Designing a minibinder against a FeoA-like domain

One arginine, set in a loop of the target, is the meeting point for an aspartate, a threonine, an isoleucine and a tryptophan of the starting binder. The target is a ferrous iron transporter FeoA-like domain-containing protein from Echinimonadaceae, and the binder is a 94-residue miniprotein. Every structure and outcome here is computed, and none is measured.

Target sequence: MTLDRLKPSQRAVVRAIDCNQPSRGKLMDMGVIPGATITYVRPAPYGKGCQIEVKSTQLMLRGDLAEAIEVQQA

Starting binder: QLKKFPHASPENTRIAEKLAKEVKKLSKEMWANWGEPPHKVEVDGKTFIIDTIGIEIVDGKPKLALSVYEEGSNKSLAYMDLSENGEVDVVRVN

Predicted structure:
């Protein structure tokens, strides 16, 4: 499933990021890497994406990038 | 600075420095519209994409997380962080 399909408070493990996504490397630098555990915190305001927690830090992701991140629900 | 990223191509480093200046000029618009489509900037006759990924926390402060790449490329040439006051940190050049 993709990260955008999670619900608030759900945890998941990152499986992959779309290999054709040019911004994949920056996502990985921010801690969104295969094997990382993430928590879906909430949808972002105004439909802009979602807020997640990775390694004790918060990240707001644009919605199309959340769709590019494959996760396995914990 | 070229010496900061010893494995980066000199061309990518020069372009990243120019793009960082453009990001600074666009900073208020980029913060206001971070969920919108990427910005396109022309440098030396080529079109580059400044892609706002989202908002991250760096040293306790919010930053726009940016990936920049030439239009049509599937690889970024640099990563940047844009502070709320318009300062740009070039985090990595590839």
């Amino acid at each position: 499933m993709t990260l955008d399909r999670l619900k608030p408070s759900q945890r998941a493990v990152v499986r992959a990021i779309d290999c054709n996504q040019p911004s994949r490397g920056k996502l990985m630098d921010m801690g969104v890497i295969p094997g990382a555990t993430i928590t879906y915190v909430r949808p972002a305001p105004y439909g802009k994406g979602c807020q997640i927690e990775v390694k004790s830090t918060q990240l707001m992701l644009r919605g199309d990038l959340a769709e590019a991140i494959e996760v396995q629900q914990a | 600075q070229l010496k900061k990223f010893p494995h980066a191509s000199p061309e990518n480093t020069r372009i990243a420095e120019k793009l960082a200046k453009e990001v600074k000029k666009l900073s208020k618009e980029m913060w206001a519209n971070w969920g919108e489509p990427p910005h396109k900037v022309e440098v030396d006759g080529k079109t580059f994409i400044i892609d706002t990924i989202g908002i991250e926390i760096v040293d306790g402060k919010p930053k726009l997380a940016l990936s920049v790449y030439e239009e049509g490329s599937n690889k970024s040439l640099a990563y940047m962080d844009l502070s709320e006051n318009g300062e740009v940190d070039v985090v990595r050049v590839n």

That arginine is the target's R62, which forms a salt bridge with binder D51. The binder's second strand makes backbone hydrogen bonds to target M60 and R62, while its sheet covers a target helix bearing P22, S23, G25, K26, L27, D29 and M30. Nearby, the target has a loop running from Y46 to G49. All substitutions are in the binder, and each design is built on and compared with the current lead, initially the starting binder.

1. Q: What would you expect from E36->L/D51->T/N74->S? A: Expect much weaker binding, so the starting binder stays. The variant has no reliable docked position. Binder E36 and N74 only graze the target, whereas D51 pairs with target R62 and hydrogen-bonds to target S23. Threonine cannot supply that negative charge, making position 51 the likeliest culprit, though it is not changed alone.

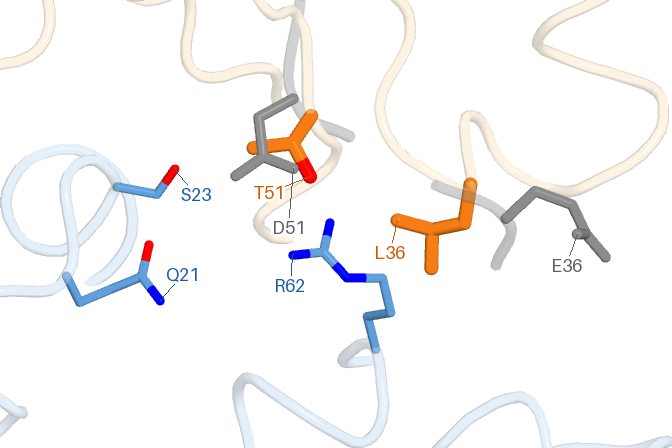
D51->T and E36->L near target Q21, S23 and R62, with the variant laid onto the earlier pose, old side chains in gray, new ones in orange and target residues in blue. Here and below, any dashes link polar atoms that lie close in one sampled model; the text counts only contacts that most of the models share.

2. Q: True or false: with G35->Q/Y79->F, the binder is predicted to bind less well than the current lead. A: False; predicted binding improves, and both substitutions carry forward. Binder G35 hardly reaches the target, but glutamine hydrogen-bonds to the backbone of target Y46, K48 and G49. F79 lies against target G25, K26 and D29, just as tyrosine does. Binder W34 also gains a hydrogen bond to target Y46, and binder E56 gains contact with target T57. The new grip on the loop is a plausible source of the improvement.

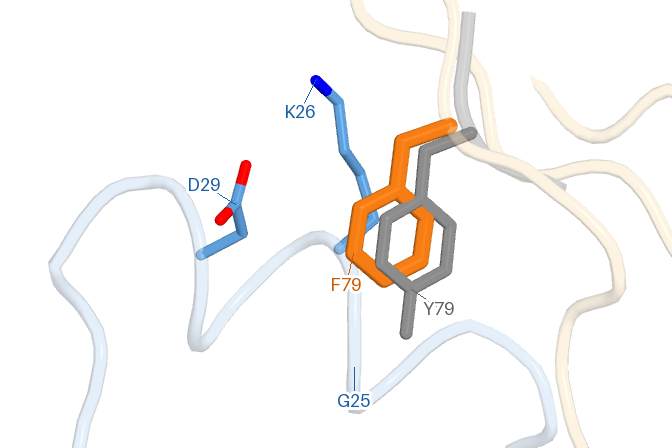
Y79->F beside target G25, K26 and D29.

3. Q: Suppose only predicted improvements are worth making. Does A65->L/L66->I/R92->K qualify? A: It doesn't; predicted binding goes down, and the lead is kept. The larger leucine at binder position 65 retains target M30 and adds target K26, while position 66 only brushes K26 in either form. Lysine at 92 loses the arginine's salt bridge to target D29. That loss, or crowding by the leucine, could explain the decline.

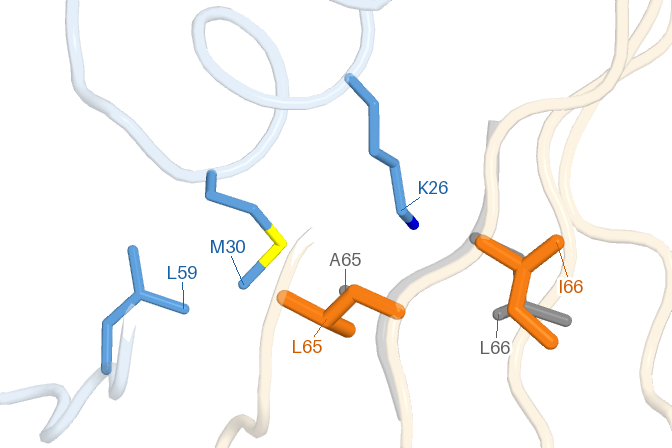
A65->L and L66->I near target K26, M30 and L59.

4. Q: What would you expect from F79->Y/R92->K? A: Expect roughly unchanged binding, with neither substitution kept. Binder Y79 retains the ring's packing and adds a hydrogen bond to the backbone of target G25, while K92 again gives up the salt bridge to target D29. The two effects may cancel, or both may be small. If they are small, positions 65 and 66 better explain design 3.

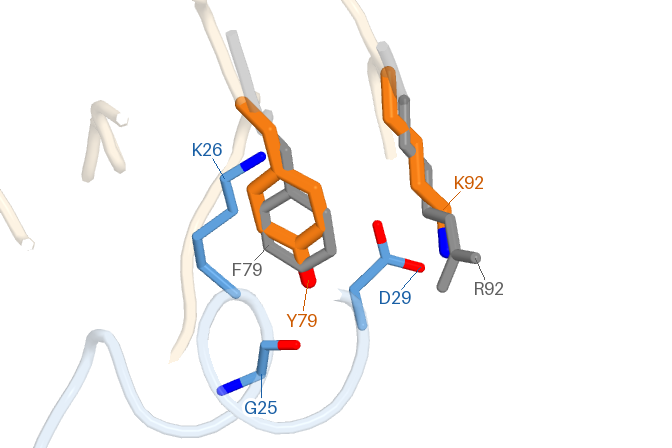
F79->Y and R92->K near target G25, K26 and D29.

5. Q: True or false: E56->Q/S73->M leaves predicted binding weaker than the current lead's. A: False; it is stronger, and this design becomes the lead. In the outgoing lead, binder E56 rests against target T57; glutamine rests against target M30 instead. A neutral amide may sit more comfortably by that hydrophobic side chain than a carboxylate would. Binder position 73 only grazes target P22 before and after, but its share of the gain cannot be separated.

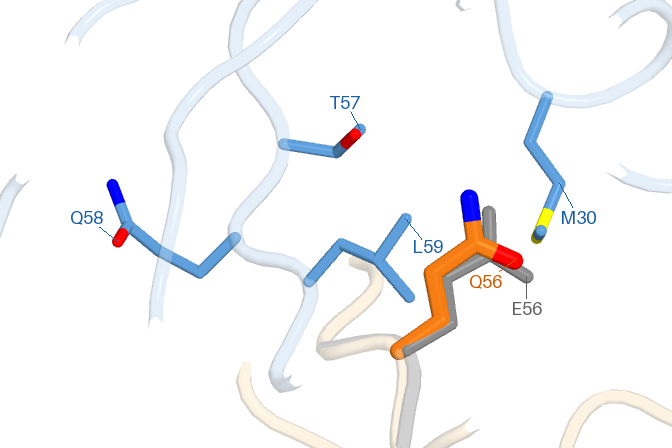
E56->Q among target M30, T57, Q58 and L59.

6. Q: Does Q35->M/L66->A/V91->G earn a place as a predicted improvement? A: No; predicted binding falls sharply, and the lead stands. No dependable bound arrangement emerges. Methionine cannot reproduce binder Q35's hydrogen bond to the backbone of target Y46. Binder L66 and V91 have little target contact, but shrinking two hydrophobic strand residues could undermine the binder's own fold.

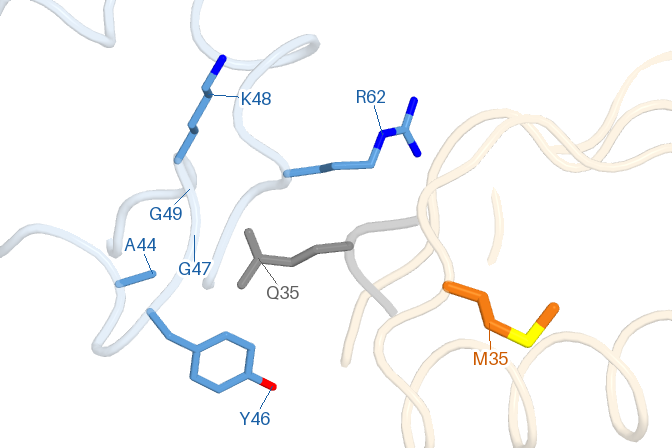
Q35->M near target A44, Y46, G47, K48, G49 and R62, with the variant laid onto the earlier pose.

7. Q: What should happen with I55->L/Q56->K/I57->H? A: Expect far weaker binding, so none is kept. Binder L55 preserves the backbone hydrogen bond to target M60, but K56 loses contact with target M30. H57 gives up both the packing and the backbone hydrogen bond that isoleucine makes with target Q58. Isoleucine favors strand geometry, so replacing two of them may loosen this end of the pairing between the proteins.

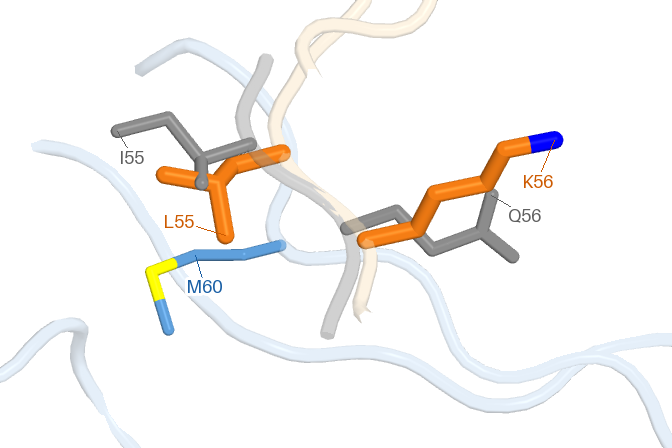
Q56->K and I55->L near target M60, with the old binder laid onto the new pose.

8. Q: True or false: the binder is expected to hold the target less well with D51->E/G54->L. A: True, and by a large margin; the lead is unchanged. Binder E51 keeps the salt bridge to target R62 but loses the hydrogen bond to target S23. L54 reaches target L59 and L61, which glycine does not. However, binder I53 loses target M30 and L65, and binder A65 also loses target M30. The added bulk at 54 may wedge the surfaces apart.

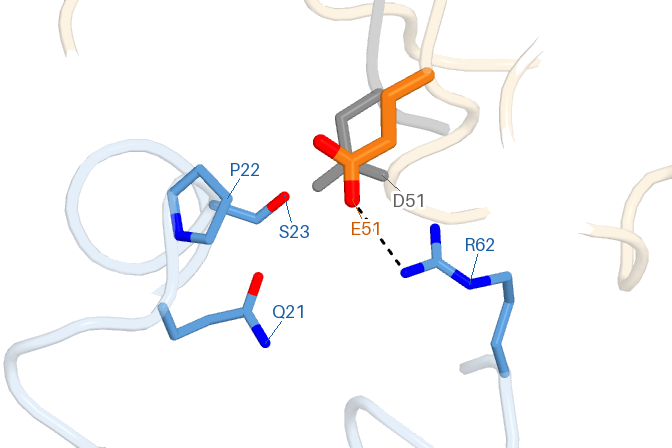
D51->E near target Q21, P22, S23 and R62.

9. Q: If a design must raise predicted binding to be kept, does N12->D/T52->V qualify? A: It doesn't; predicted binding is about flat. Binder position 12, in a helix, has no stable target contact either way. Position 52 hydrogen-bonds to target R62 through its own backbone, and valine preserves that bond. Valine is also similar in shape to threonine, so the hydroxyl appears dispensable.

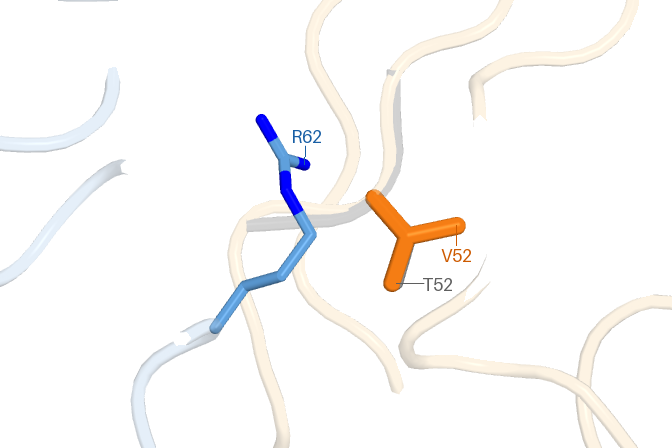
T52->V beside target R62.

10. Q: What would you expect from I57->A/F79->I? A: Expect a large drop in binding, leaving the lead in place. Binder A57 keeps the backbone hydrogen bond to target Q58 but no longer packs against it. I79 holds only target K26, losing G25 and D29. Binder S67 also loses its packing on target K26, and binder S76 its hydrogen bond to the backbone of target P22. A flat ring probably covers this helix better than a branched chain.

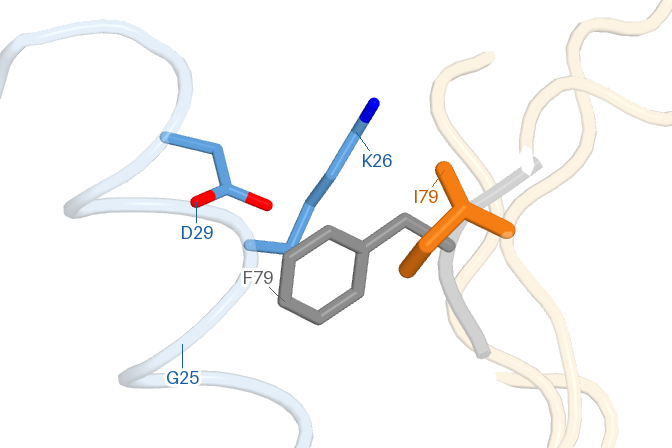
F79->I beside target G25, K26 and D29.

11. Q: True or false: I57->V/A65->P/F79->M lowers predicted binding. A: True, greatly, and the design is dropped. Binder V57, like alanine, keeps only the backbone bond to target Q58. M79 merely skims target K26 and D29. P65 touches target K26 as well as M30, but proline lacks a backbone NH and may distort the binder's strand. Binder I53 gains target L59, yet the S67 and S76 contacts vanish again, along with binder D81's salt bridge to target K26. Both designs that remove the ring also shorten position 57, so the blame cannot be divided.

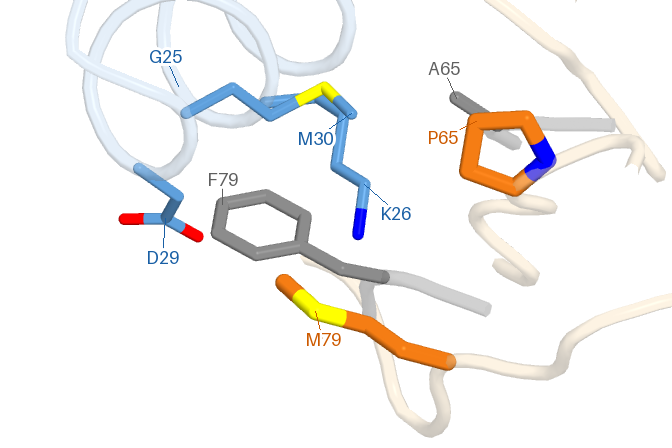
F79->M and A65->P near target G25, K26, D29 and M30.

12. Q: Does Q35->V/T52->W make the cut as a predicted improvement? A: No; modelled binding is far weaker, and the lead stays. Binder V35 has no polar side chain to bond with the backbone of target Y46 and makes no lasting contact. W52 keeps its backbone bond to target R62, but binder W34 loses its packing on R62, and binder S67 its packing on target K26. The missing amide, the bulky new ring or both may be responsible.

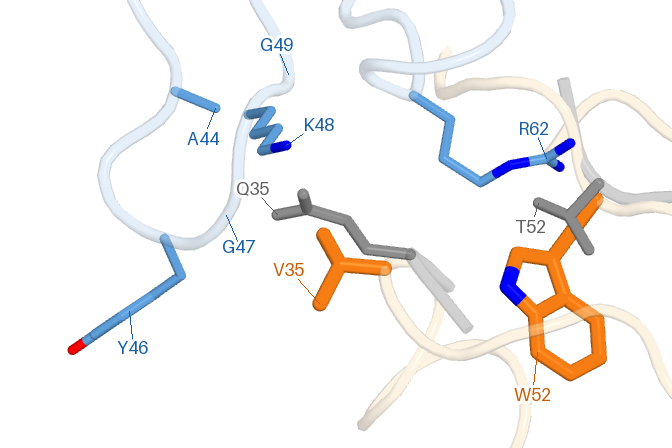
Q35->V and T52->W near target A44, Y46, G47, K48, G49 and R62.

13. Q: What would you expect from I55->R/Q56->H? A: Expect much weaker binding, so neither is carried forward. Binder R55 retains the backbone bond to target M60, and H56 touches target L59 as well as M30. But binder I53 loses target M30, and binder I57 loses both its packing and its backbone bond with target Q58. As in design 7, changing 55 and 56 together seems to unsettle the strand pairing.

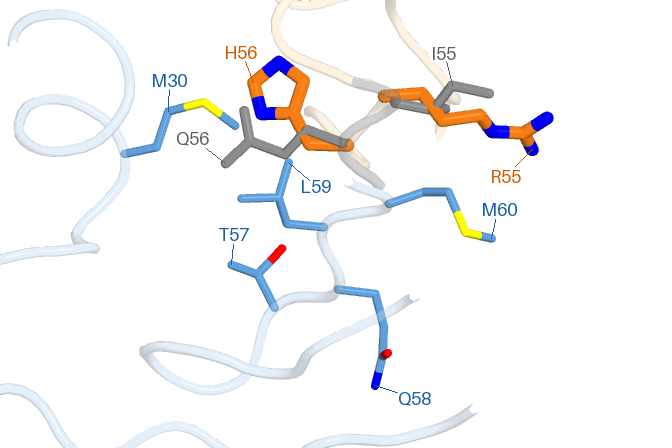
Q56->H and I55->R near target M30, T57, Q58, L59 and M60.

14. Q: True or false: with K63->R/D89->E/V91->S, predicted binding falls below the current lead's. A: False; it rises, and all three substitutions enter the lead. Binder positions 63 and 89 have no stable target contact before or after. V91 grazes target K26 and D29, and serine grazes only K26. These contacts do not explain the gain.

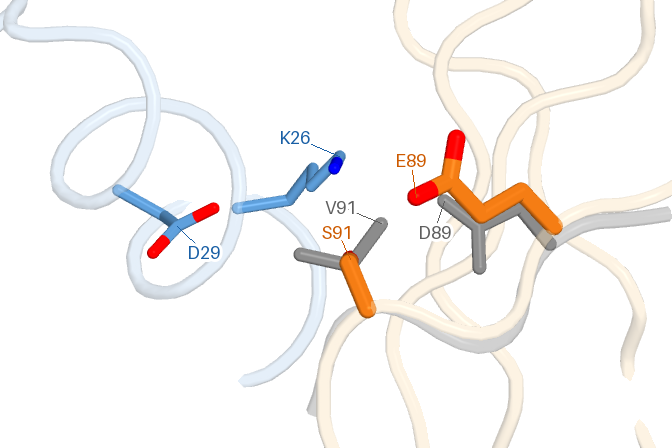
V91->S and D89->E near target K26 and D29.

15. Q: With room only for predicted gains, does I53->V/S67->D qualify? A: It doesn't; predicted binding declines, and the lead holds. Binder V53 keeps target K26, L27, M30 and L65 but no longer reaches S23. D67 still lies against target K26 and now packs against and hydrogen-bonds to target S23, but loses serine's bond to the backbone of target P22. Binder S76 loses its P22 bond too. A carboxylate cannot donate a hydrogen bond to a backbone carbonyl, which may contribute alongside the shorter side chain at 53.

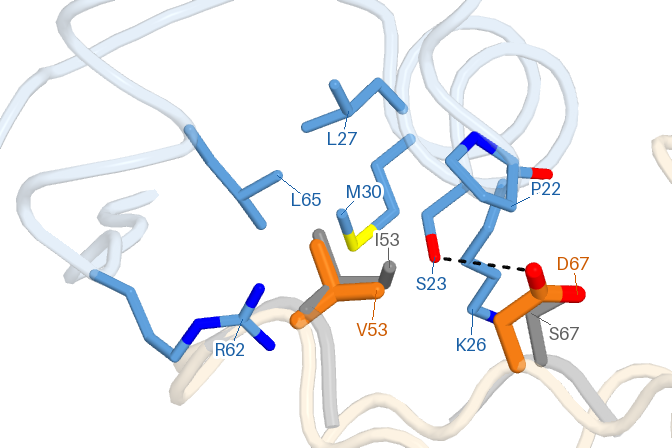
I53->V and S67->D among target P22, S23, K26, L27, M30, R62 and L65.

16. Q: What would you expect from T52->V/V58->K/K61->V? A: Expect about the same binding, so the lead is retained. Binder V52 again preserves the backbone bond to target R62. Binder positions 58 and 61 have no stable target contact in either form, consistent with the flat result.

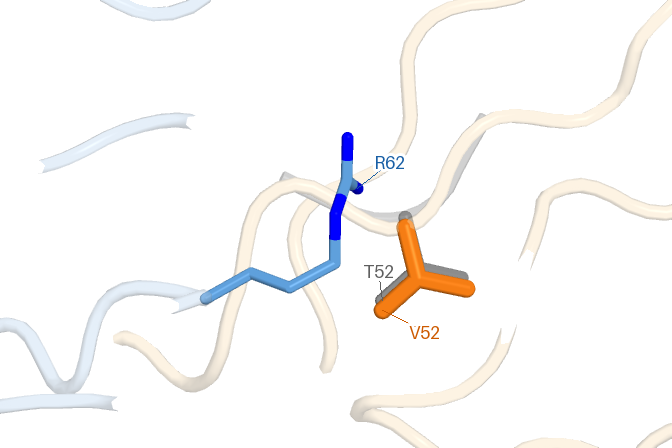
T52->V next to target R62.

The best design overall is design 14, which carries G35->Q/E56->Q/K63->R/S73->M/Y79->F/D89->E/V91->S. It is predicted to bind far better than the starting binder, and its interface is modelled with confidence.

Final binder: QLKKFPHASPENTRIAEKLAKEVKKLSKEMWANWQEPPHKVEVDGKTFIIDTIGIQIVDGKPRLALSVYEEGMNKSLAFMDLSENGEVEVSRVN

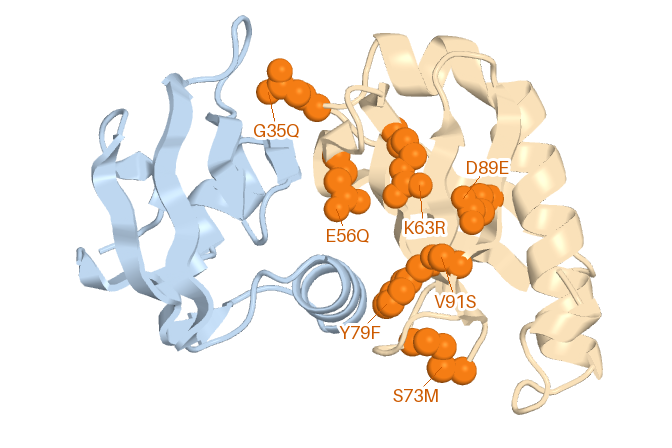
The whole final complex, with the target in pale blue, the binder in pale orange and side chains that differ from the start as orange spheres.

What does this target want from a binder? The predictions favor a strand whose backbone bonds to target R62, M60 and Q58, here through binder positions 52, 55 and 57. They favor isoleucine at 53, spanning target S23, K26, L27, M30 and L65, and again at 55 and 57. Small residues belong at 54 and 65, a neutral glutamine at 56 beside target M30, and threonine or valine at 52.

Around target R62, the favored binder has D51, which also reaches target S23, and W34, which also covers target M60 and L61. Binder Q35 offers an amide to the backbone of the target's Y46 loop. Over the target helix, the predictions favor phenylalanine or tyrosine at 79, serines at 67 and 76 for the backbone of target P22, and D81 opposite target K26.

They argue against nonpolar residues at 35, replacing the aspartate at 51 or the ring at 79, bulk at 52 or 54, proline at 65, and shortening 53 or 57. These warnings come from combined substitutions, so each is an inference. Extra contacts at one position are not enough when, in the models, the neighboring residues lose theirs.